Target, AMMECR1 domain-containing protein (bacterial): MNARVGAQTDALAPAERRALLRIAREAIAAHLARRRAVPGPPALAEPTKRGAFVSFHRKEDGELRGCVGMMRSDEPLVDTVARMAVAAATADGRFAPVREDELSSLAIEISILGPLEPIHAEEVEVGRHGLLIGYAGRRGVLLPQVPIEHGWDRETFLDNTCIKAGLPPGTWRKPGVELLAFTAEVFGEED

Starting binder, a 63-residue minibinder: RTFTATVFRNEDNGPVQIILRDEDGNEQIAFLPDGTTEEQIRRFLALFGVDIADARLIRIPAQ

Modelled complex:
């Protein structure tokens, strides 16, 4: 096992994970109530500047209710998480904005991203890598848990990342394609 | 901090990419899903104190 895999799964202490989840929930609750978020003690020992996605699933049926994130951020992670929590609740075009009375019915999940690094398609590992693909000015991203949730093999994952970018499946085979991989530490309120 | 924003939209389907740049040139990169409306872009940018009227919109040609 390489150190990066262990760091991915254990980079944040359990208390830090819980603190980020509380920050996400408070940021949404405060935003929907049109009040300022209640400040808490520092959630992290040191400032961490990483991309993050915040997603919601309905507790009732597990269906996605919103998911928005930053692939890269140079702000403290707590601030990125707070902003992405609000963005996922209010600015995901697939869904109506989350209502205040709906929030307790949602489970929050946070994905903390490692760095984006160039990768060859044959090196992509389902269950470890998320992907960003770019071609002809189009870009799209899929998180590492997505192919696991769908039971996709490597080429199906690559094809669907193209589709996410608005590109034909198989575009990842073309010369000039930008293909980047990243890892993610994923945790949620129901973990 | 003060951000400027460049918003990339495909002329056909696809996600919206938003690049936020601060005074020092550092970039933050966000993706909003396919189907994102102008109102939802406006809400997203407002989280960074950016008025959508001041954002640069770039259209990506259809394939």
């Amino acid at each position: 096992m390489n150190a990066r895999v262990g760091a991915q799964t254990d980079a944040l202490a359990p208390a830090e994970r819980r603190a980020l989840l509380r920050i996400a929930r408070e940021a949404i609750a405060a935003h929907l109530a049109r009040r300022r978020a209640v400040p808490g003690p520092p959630a992290l020992a040191e400032p961490t500047k990483r991309g993050a996605f915040v997603s919601f699933h309905r507790k009732e049926d597990g269906e996605l209710r919103g998911c928005v994130g930053m692939m890269r951020s140079d702000e403290p992670l707590v601030d990125t998480v707070a902003r992405m929590a609000v963005a996922a609740a209010t600015a995901d075009g697939r869904f109506a904005p989350v209502r205040e009375d709906e929030l307790s019915s949602l489970a929050i999940e946070i994905s903390i991203l490692g760095p984006l690094e160039p990768i060859h398609a044959e090196e992509v590992e389902v269950g470890r890598h998320g992907l960003l693909i770019g071609y002809a000015g189009r870009r799209g991203v899929l998180l590492p848990q997505v192919p696991i949730e769908h039971g996709w093999d490597r080429e199906t994952f690559l094809d669907n990342t193209c589709i996410k970018a608005g590109l034909p499946p198989g575009t990842w085979r073309k010369p000039g394609v930008e293909l980047l991989a990243f890892t993610a530490e994923v945790f949620g309120e129901e973990d | 901090r003060t951000f400027t924003a460049t918003v990339f939209r495909n002329e056909d389907n696809g996600p919206v990419q938003i690049i936020l740049r601060d005074e020092d040139g550092n970039e933050q990169i966000a993706f909003l899903p396919d189907g994102t409306t102008e109102e939802q872009i406006r809400r997203f940018l407002a989280l960074f104190g950016v008025d959508i009227a001041d954002a640069r919109l770039i259209r990506i040609p259809a394939q």

The structures and changes in binding reported here are all computed predictions; none was measured.

## Variant 1: strand 3 and helix 1

Under L32I/Q40N/F48L, predicted affinity for the target went down. In the starting binder, L32 on strand 3 packed against target V68, while F48 on helix 1 covered target M70, R83 and M84. I32 made only light contact with A91, and L48 kept just a backbone hydrogen bond to R83. N40, also on helix 1, still lay against A91 and G93, as Q40 had. A likely reason for the drop is the loss of greasy and aromatic contact at 32 and 48. The starting design remained the running best.

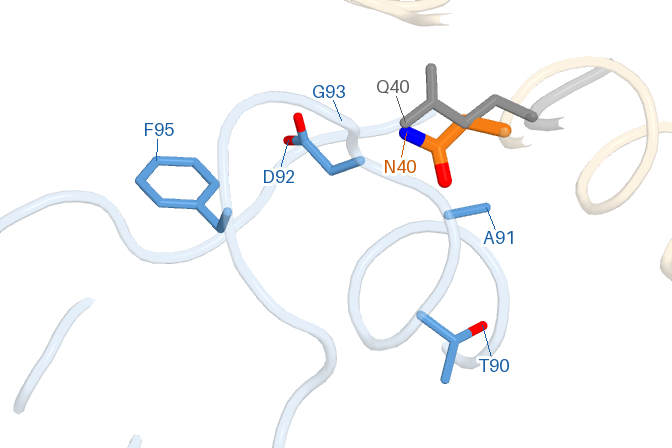
Close-up of Q40N, with the old side chain gray, the new one orange and target residues T90, A91, D92, G93 and F95 blue. These views use one predicted model apiece and draw its polar contacts as dashes; the discussion ignores those that don't recur across predictions.

## Variant 2: strands 2 and 3, and a loop

Change: Q17K/F31L/G35F. Predicted effect on the binder's hold on the target: looser. Q17 on strand 2 had hydrogen-bonded to target R139; K17 instead set a positive charge near that arginine. On strand 3, F31 had packed against M71, L132, R139 and V141, but the smaller L31 reached only M71 and V141. Loop residue 35 made slight contact with G93 either way. Like charges at 17 and lost aromatic bulk at 31 could both have contributed. The running best was unchanged.

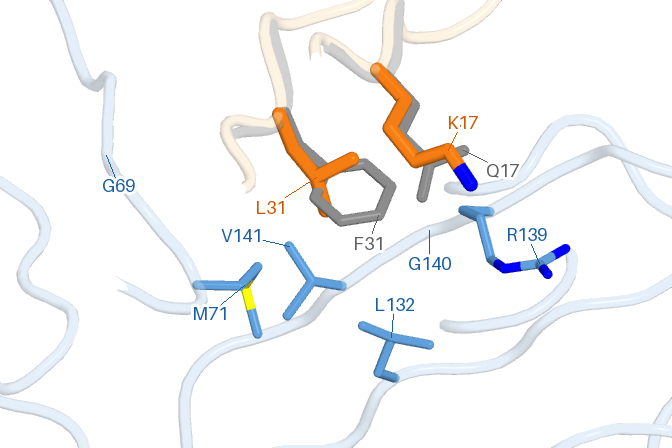
Close-up of F31L and Q17K, with target residues G69, M71, L132, R139, G140 and V141.

## Variant 3: strand 3 and two loops

Note re Q28Y/T36Y/P61D: predicted to weaken affinity for the target, by a large margin. Q28 on strand 3 had hydrogen-bonded to target S73 and D74. Y28 touched the same stretch but lost those bonds. In the loop before helix 1, Y36 gained contacts with A91 and D92 and a hydrogen bond to the backbone of A91. D61 kept the backbone hydrogen bond to R138 that P61 had made. Elsewhere, R1 and D12 lost their salt bridges to D74 and R138. The missing polar and charged links may have outweighed the tyrosines' added contact. None of these mutations was kept.

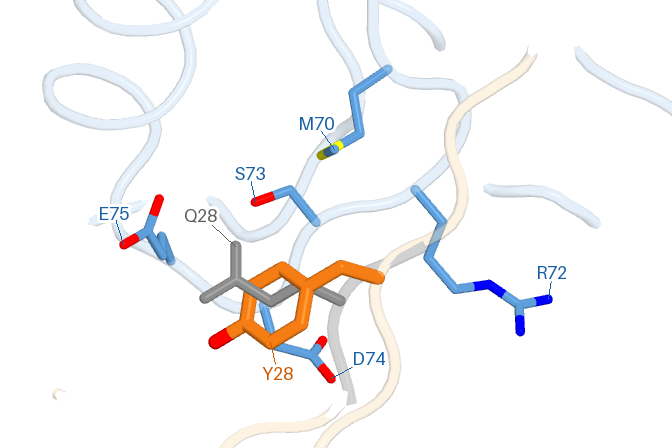
Close-up of Q28Y, with target residues M70, R72, S73, D74 and E75.

## Variant 4: strands 2 and 3

Consider Q17I/Q28S/A30G. Relative to the running best, the predicted affinity of this binder for the target was lowered. I17 packed on R139 but could not replace the hydrogen bond from Q17. S28 bonded to the backbone of D74, giving up Q28's wider contact with M70, S73 and E75. G30, nearby on strand 3, met G69 and M70 only lightly. Trading a polar side chain for a greasy one beside R139 is one plausible cost, though the three mutations were not separated. The starting design stayed in place.

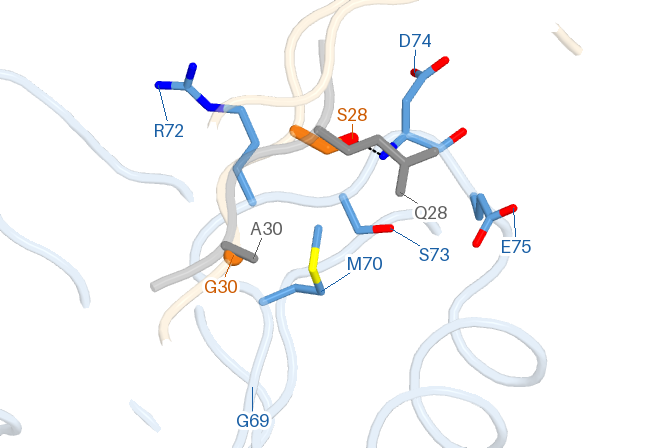
Close-up of Q28S and A30G, with target residues G69, M70, R72, S73, D74 and E75.

## Variant 5: strand 3 and helix 1

Under E27T/I29E/L47I, predicted affinity for the target went down. T27 formed backbone hydrogen bonds with D74. E29 kept the strand's backbone pairing with M71 and R72 and added a salt bridge to R72, but lost I29's packing on M71. On helix 1, I47 still packed on V86 and A87 and kept the backbone hydrogen bond to R83. The salt bridge may not have repaid the loss of a greasy contact at 29. Again, nothing was carried forward.

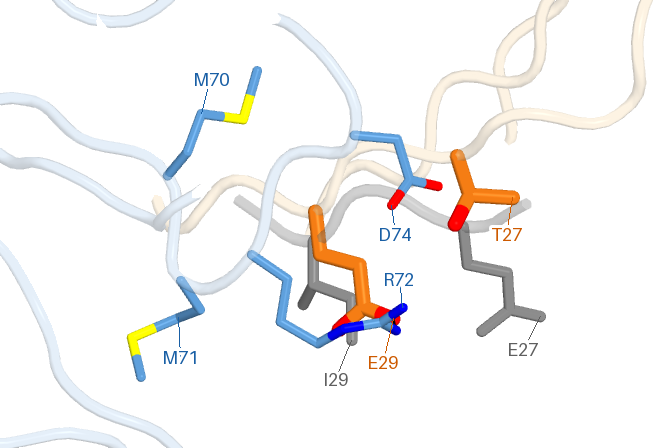
Close-up of I29E and E27T, with target residues M70, M71, R72 and D74.

## Variant 6: helix 1 and strand 4

Change: Q40N/F48Y/R59F. Predicted effect on the binder's hold on the target: tighter. Y48 covered M70, R83 and M84 just as F48 had, its ring now carrying a polar hydroxyl. N40 stayed against A91 but let go of G93. Residue 59, on strand 4, had no steady target contact before or after. These contacts do not explain the gain, and no single mutation can claim it. All three entered the running best.

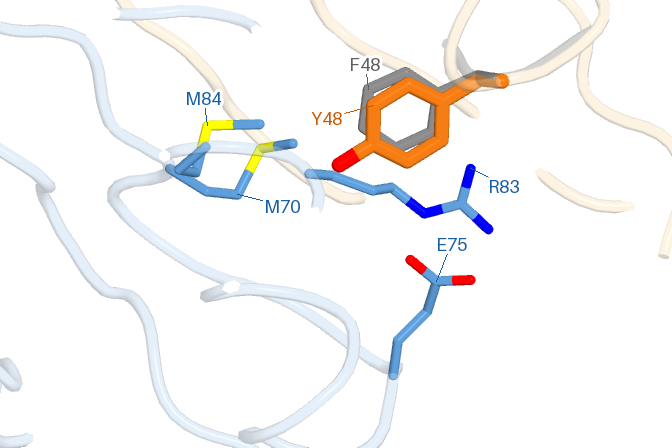
Close-up of F48Y, with target residues M70, E75, R83 and M84.

## Variant 7: the N-terminus, strand 2 and helix 1

Note re R1M/L20M/N40M: predicted to weaken affinity for the target, by a large margin. R1 had formed a salt bridge with D74; M1 had no steady contact. M20 lost the slight touch L20 had made on M70, while M40 still packed on A91. Nearby, N26 and Q28 lost hydrogen bonds to D74. Removing a positive charge that paired with D74 is a reasonable suspect. The running best kept R1, L20 and N40.

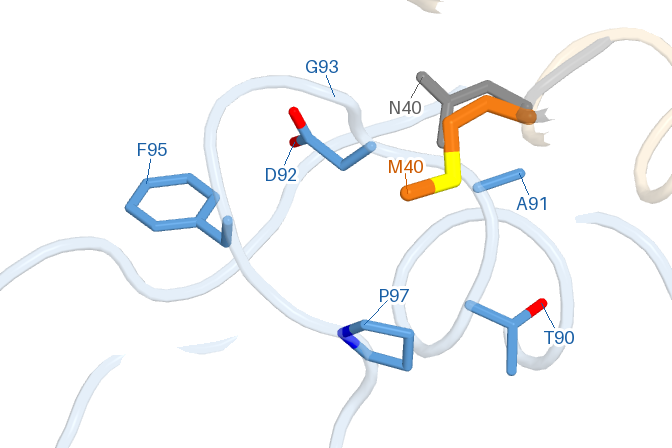
Close-up of N40M, with target residues T90, A91, D92, G93, F95 and P97.

## Variant 8: strand 3, a loop and helix 1

Consider Q28K/D34W/F44V. Relative to the running best, the predicted affinity of this binder for the target was lowered. K28 gained a salt bridge with D74 in place of Q28's hydrogen bonds. W34, in the loop before helix 1, made only light contact with R94. On the helix, F44 had packed on V68, M84 and A87; V44 merely grazed A87 and A91. Valine is probably too small to fill the space left by the phenylalanine. All three were dropped.

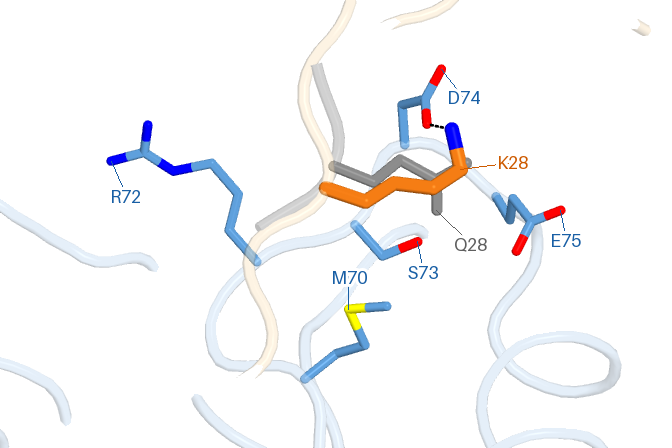
Close-up of Q28K, with target residues M70, R72, S73, D74 and E75.

## Variant 9: strand 3, a loop and helix 1

Under Q28S/T36Y/N40D, predicted affinity for the target went down sharply. S28 kept a hydrogen bond to the backbone of D74 but lost Q28's broader packing. Y36 again packed on A91 and D92 and bonded to the backbone of A91. D40 stayed against A91, now with a negative charge. The contacts do not account for so large a drop, and the mutations were not tested apart. The running best did not change.

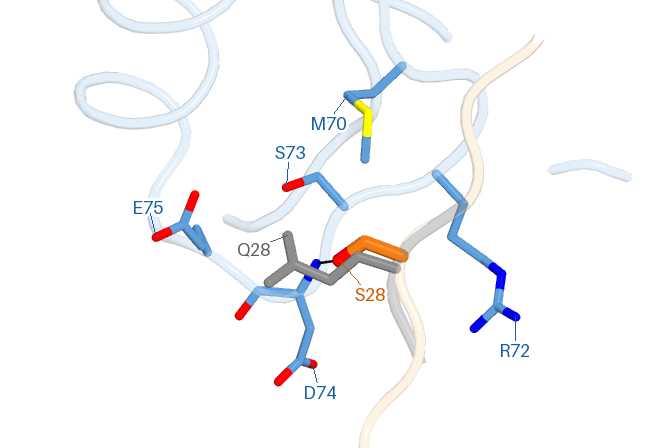
Close-up of Q28S, with target residues M70, R72, S73, D74 and E75.

## Variant 10: helix 1 and strand 4

Change: R43E/Y48A/I60P. Predicted effect on the binder's hold on the target: much looser. R43 had hydrogen-bonded to the backbone of T90, whereas E43 only brushed T90 and A91. A48 lost Y48's packing on M70, R83 and M84, keeping a backbone hydrogen bond to R83. On strand 4, I60 had lain against G137 and R138; P60 had no steady contact. Losing side-chain contacts at all three sites fits the result. None was retained.

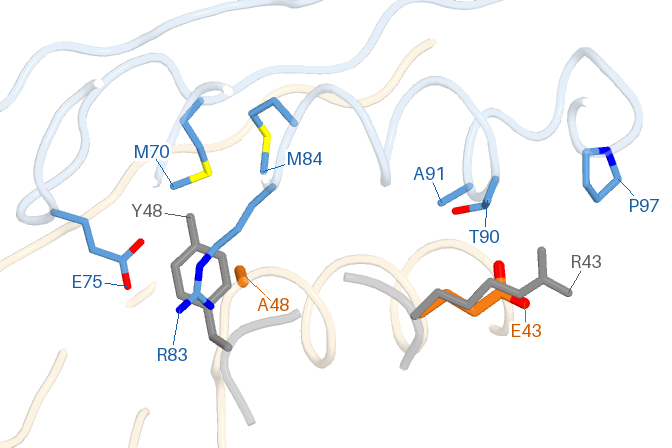
Close-up of Y48A and R43E, with target residues M70, E75, R83, M84, T90, A91 and P97.

## Variant 11: helix 1 and the C-terminal loop

Note re N40D/L47V/A62T: predicted to weaken affinity for the target. V47 still packed on V86 and A87, reached R83, and kept its backbone hydrogen bond there. D40 remained against A91, and T62 touched R138 as lightly as A62 had. Q28 lost its hydrogen bond to the backbone of D74. These small changes leave the result largely unexplained. The running best kept N40, L47 and A62.

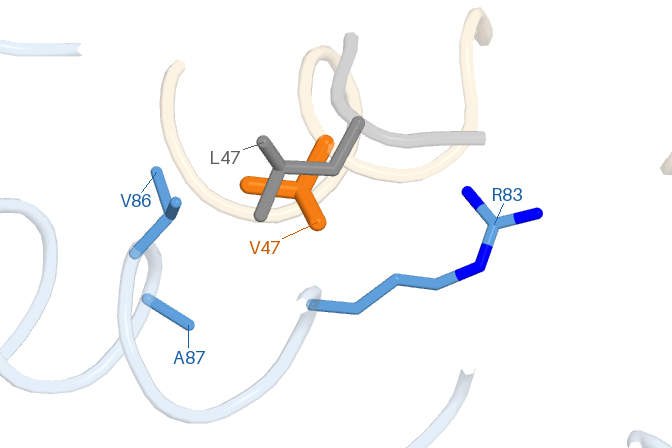
Close-up of L47V, with target residues R83, V86 and A87.

## Variant 12: strand 2, a loop and helix 1

Consider D22H/T36Y/F44L. Relative to the running best, the predicted affinity of this binder for the target was lowered, by a large margin. D22 on strand 2 sat near D74, like charge to like charge; H22 hydrogen-bonded to it instead. Y36 touched G93 only slightly. L44 lost F44's packing on V68 and made only light contact with M84, A87 and A91. R1 also lost its salt bridge to D74. Leucine lacks the phenylalanine's flat aromatic bulk, which may explain part of the loss. The running best stood.

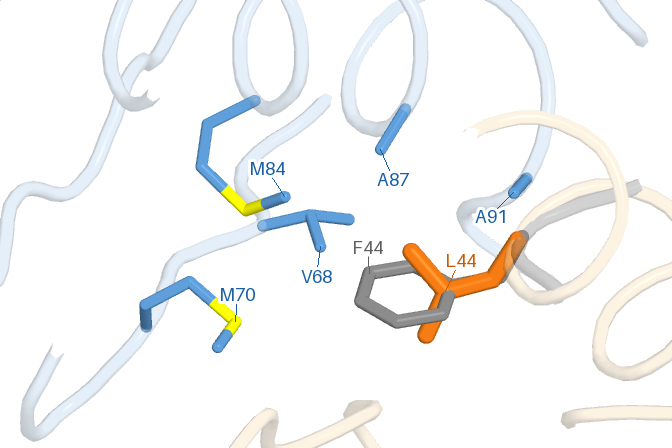
Close-up of F44L, with target residues V68, M70, M84, A87 and A91.

## Variant 13: strand 3, helix 1 and strand 4

Under Q28K/Y48D/I60L, predicted affinity for the target held about steady. K28 formed a salt bridge with E75, though near the like charge of R83. D48 paired with R83 but gave up Y48's packing on M70 and M84 and sat near E75. L60 kept contact with G137, not R138. New charge pairs may have offset the lost contacts. With no gain predicted, the running best was left as it was.

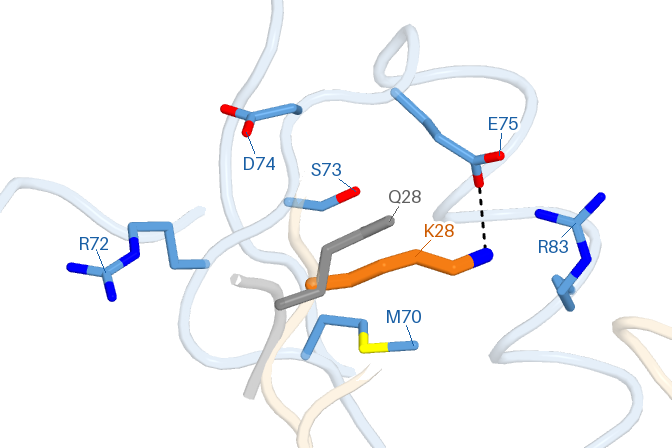
Close-up of Q28K, with target residues M70, R72, S73, D74, E75 and R83.

## Variant 14: strand 3, helix 1 and the C-terminal loop

Change: A30V/Y48E/P61E. Predicted effect on the binder's hold on the target: looser. V30 packed on M70, as A30 had. E48 formed a salt bridge with R83 but lost the packing on M70 and M84. E61 kept the backbone hydrogen bond to R138. N26, on strand 3, lost both its hydrogen bond to D74 and its packing there. The new salt bridge may not have covered these losses. All three mutations were set aside.

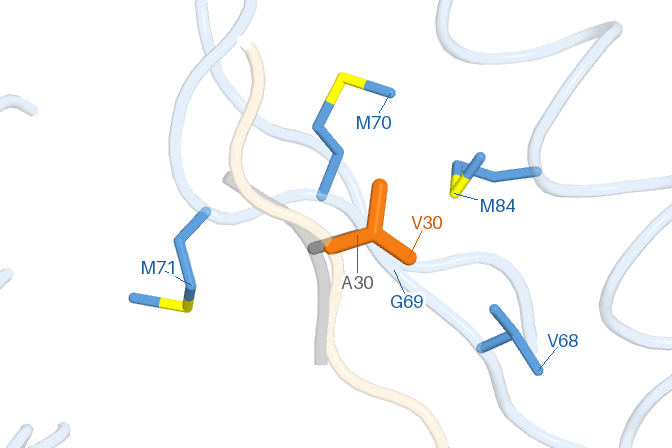
Close-up of A30V, with target residues V68, G69, M70, M71 and M84.

## Variant 15: a loop, strand 3 and helix 1

Note re P15A/L32E/L47G: predicted to weaken affinity for the target, by a large margin. Before the change, P15 packed on K164, L32 on V68, and L47 on V86 and A87. Afterwards, the model could not place the binder on the target with confidence, so no new contacts can be read. A charge at 32 and a missing side chain at 47 would both be expected to strip away greasy contact. The running best was unchanged.

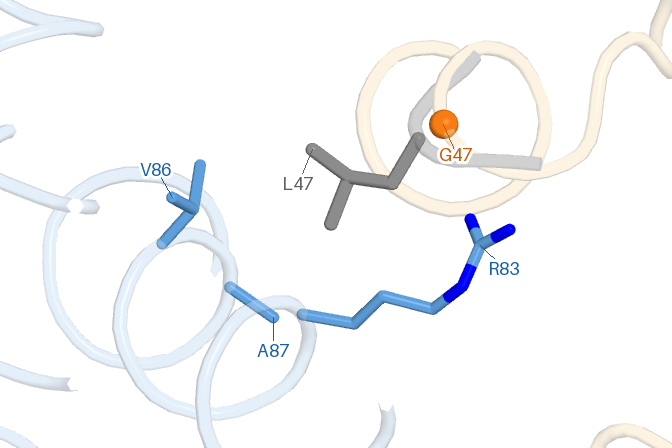
Close-up of L47G, with target residues R83, V86 and A87.

## Variant 16: strand 3 and the following loop

Consider Q28S/A30G/D34E. Relative to the running best, the predicted affinity of this binder for the target was raised. S28 packed on S73 and kept the hydrogen bond to the backbone of D74, though it lost contact with M70 and E75. G30 met G69 and M70 only lightly, while neighboring I29 gained packing on R72. E34 formed a salt bridge with K164, which D34 had only touched. That opposite-charge pair is a plausible contributor, but the three mutations were not isolated. All three were carried forward.

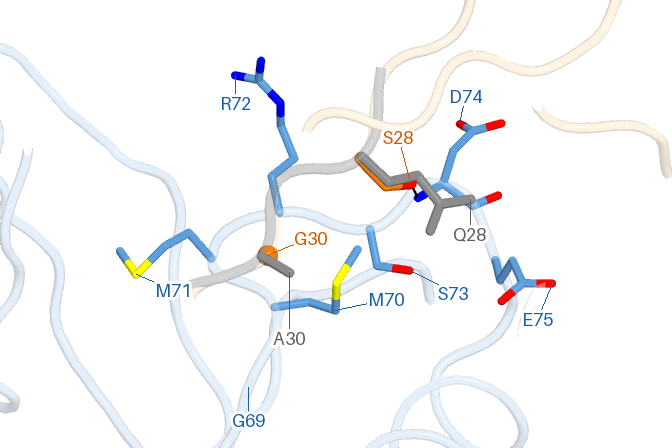
Close-up of Q28S and A30G, with target residues G69, M70, M71, R72, S73, D74 and E75.

## The final design and its lessons

The last running best is the overall best, with predicted affinity far above the start. It carries Q28S, A30G, D34E, Q40N, F48Y and R59F: RTFTATVFRNEDNGPVQIILRDEDGNESIGFLPEGTTEENIRRFLALYGVDIADARLIFIPAQ

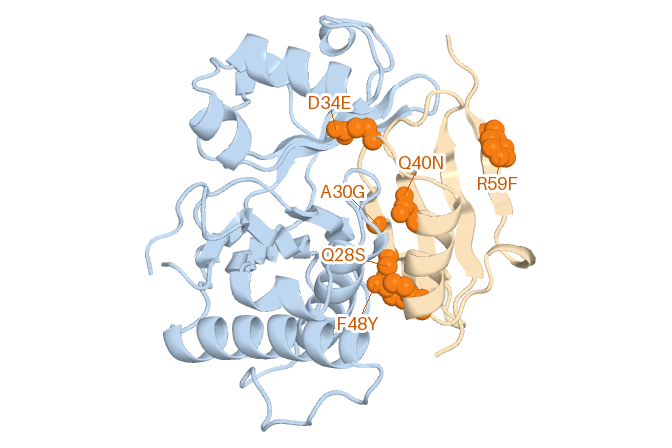
The whole final complex, target pale blue and binder pale orange, with the side chains that differ from the start as orange spheres.

The predictions favor a greasy core on the binder: I29 and F31 against target M71, L32 against V68, F44 against V68, M84 and A87, and L47 against V86 and A87. Every replacement tried at these positions came in a variant that ranked lower, even when L47 became the similar isoleucine or valine. Position 48 favors an aromatic that can cover R83 and M84; acids there paired with R83 but brought no gain.

Around the rim, polarity and charge seem to matter, though each change there was tested alongside others. The predictions favor keeping R1, Q17 near R139 and R43 at the backbone of T90, and perhaps a glutamate at 34 to pair with K164. Position 28 is less settled: serine appeared in both weaker and stronger variants, and so did glycine at 30, so their value seems to depend on what accompanies them.

Avoid shrinking or charging the greasy core, and be cautious about lysine beside R139. Be wary too of tyrosine at 36: all three variants carrying it fell far, though never with that mutation alone. More contact, by itself, did not predict a better binder.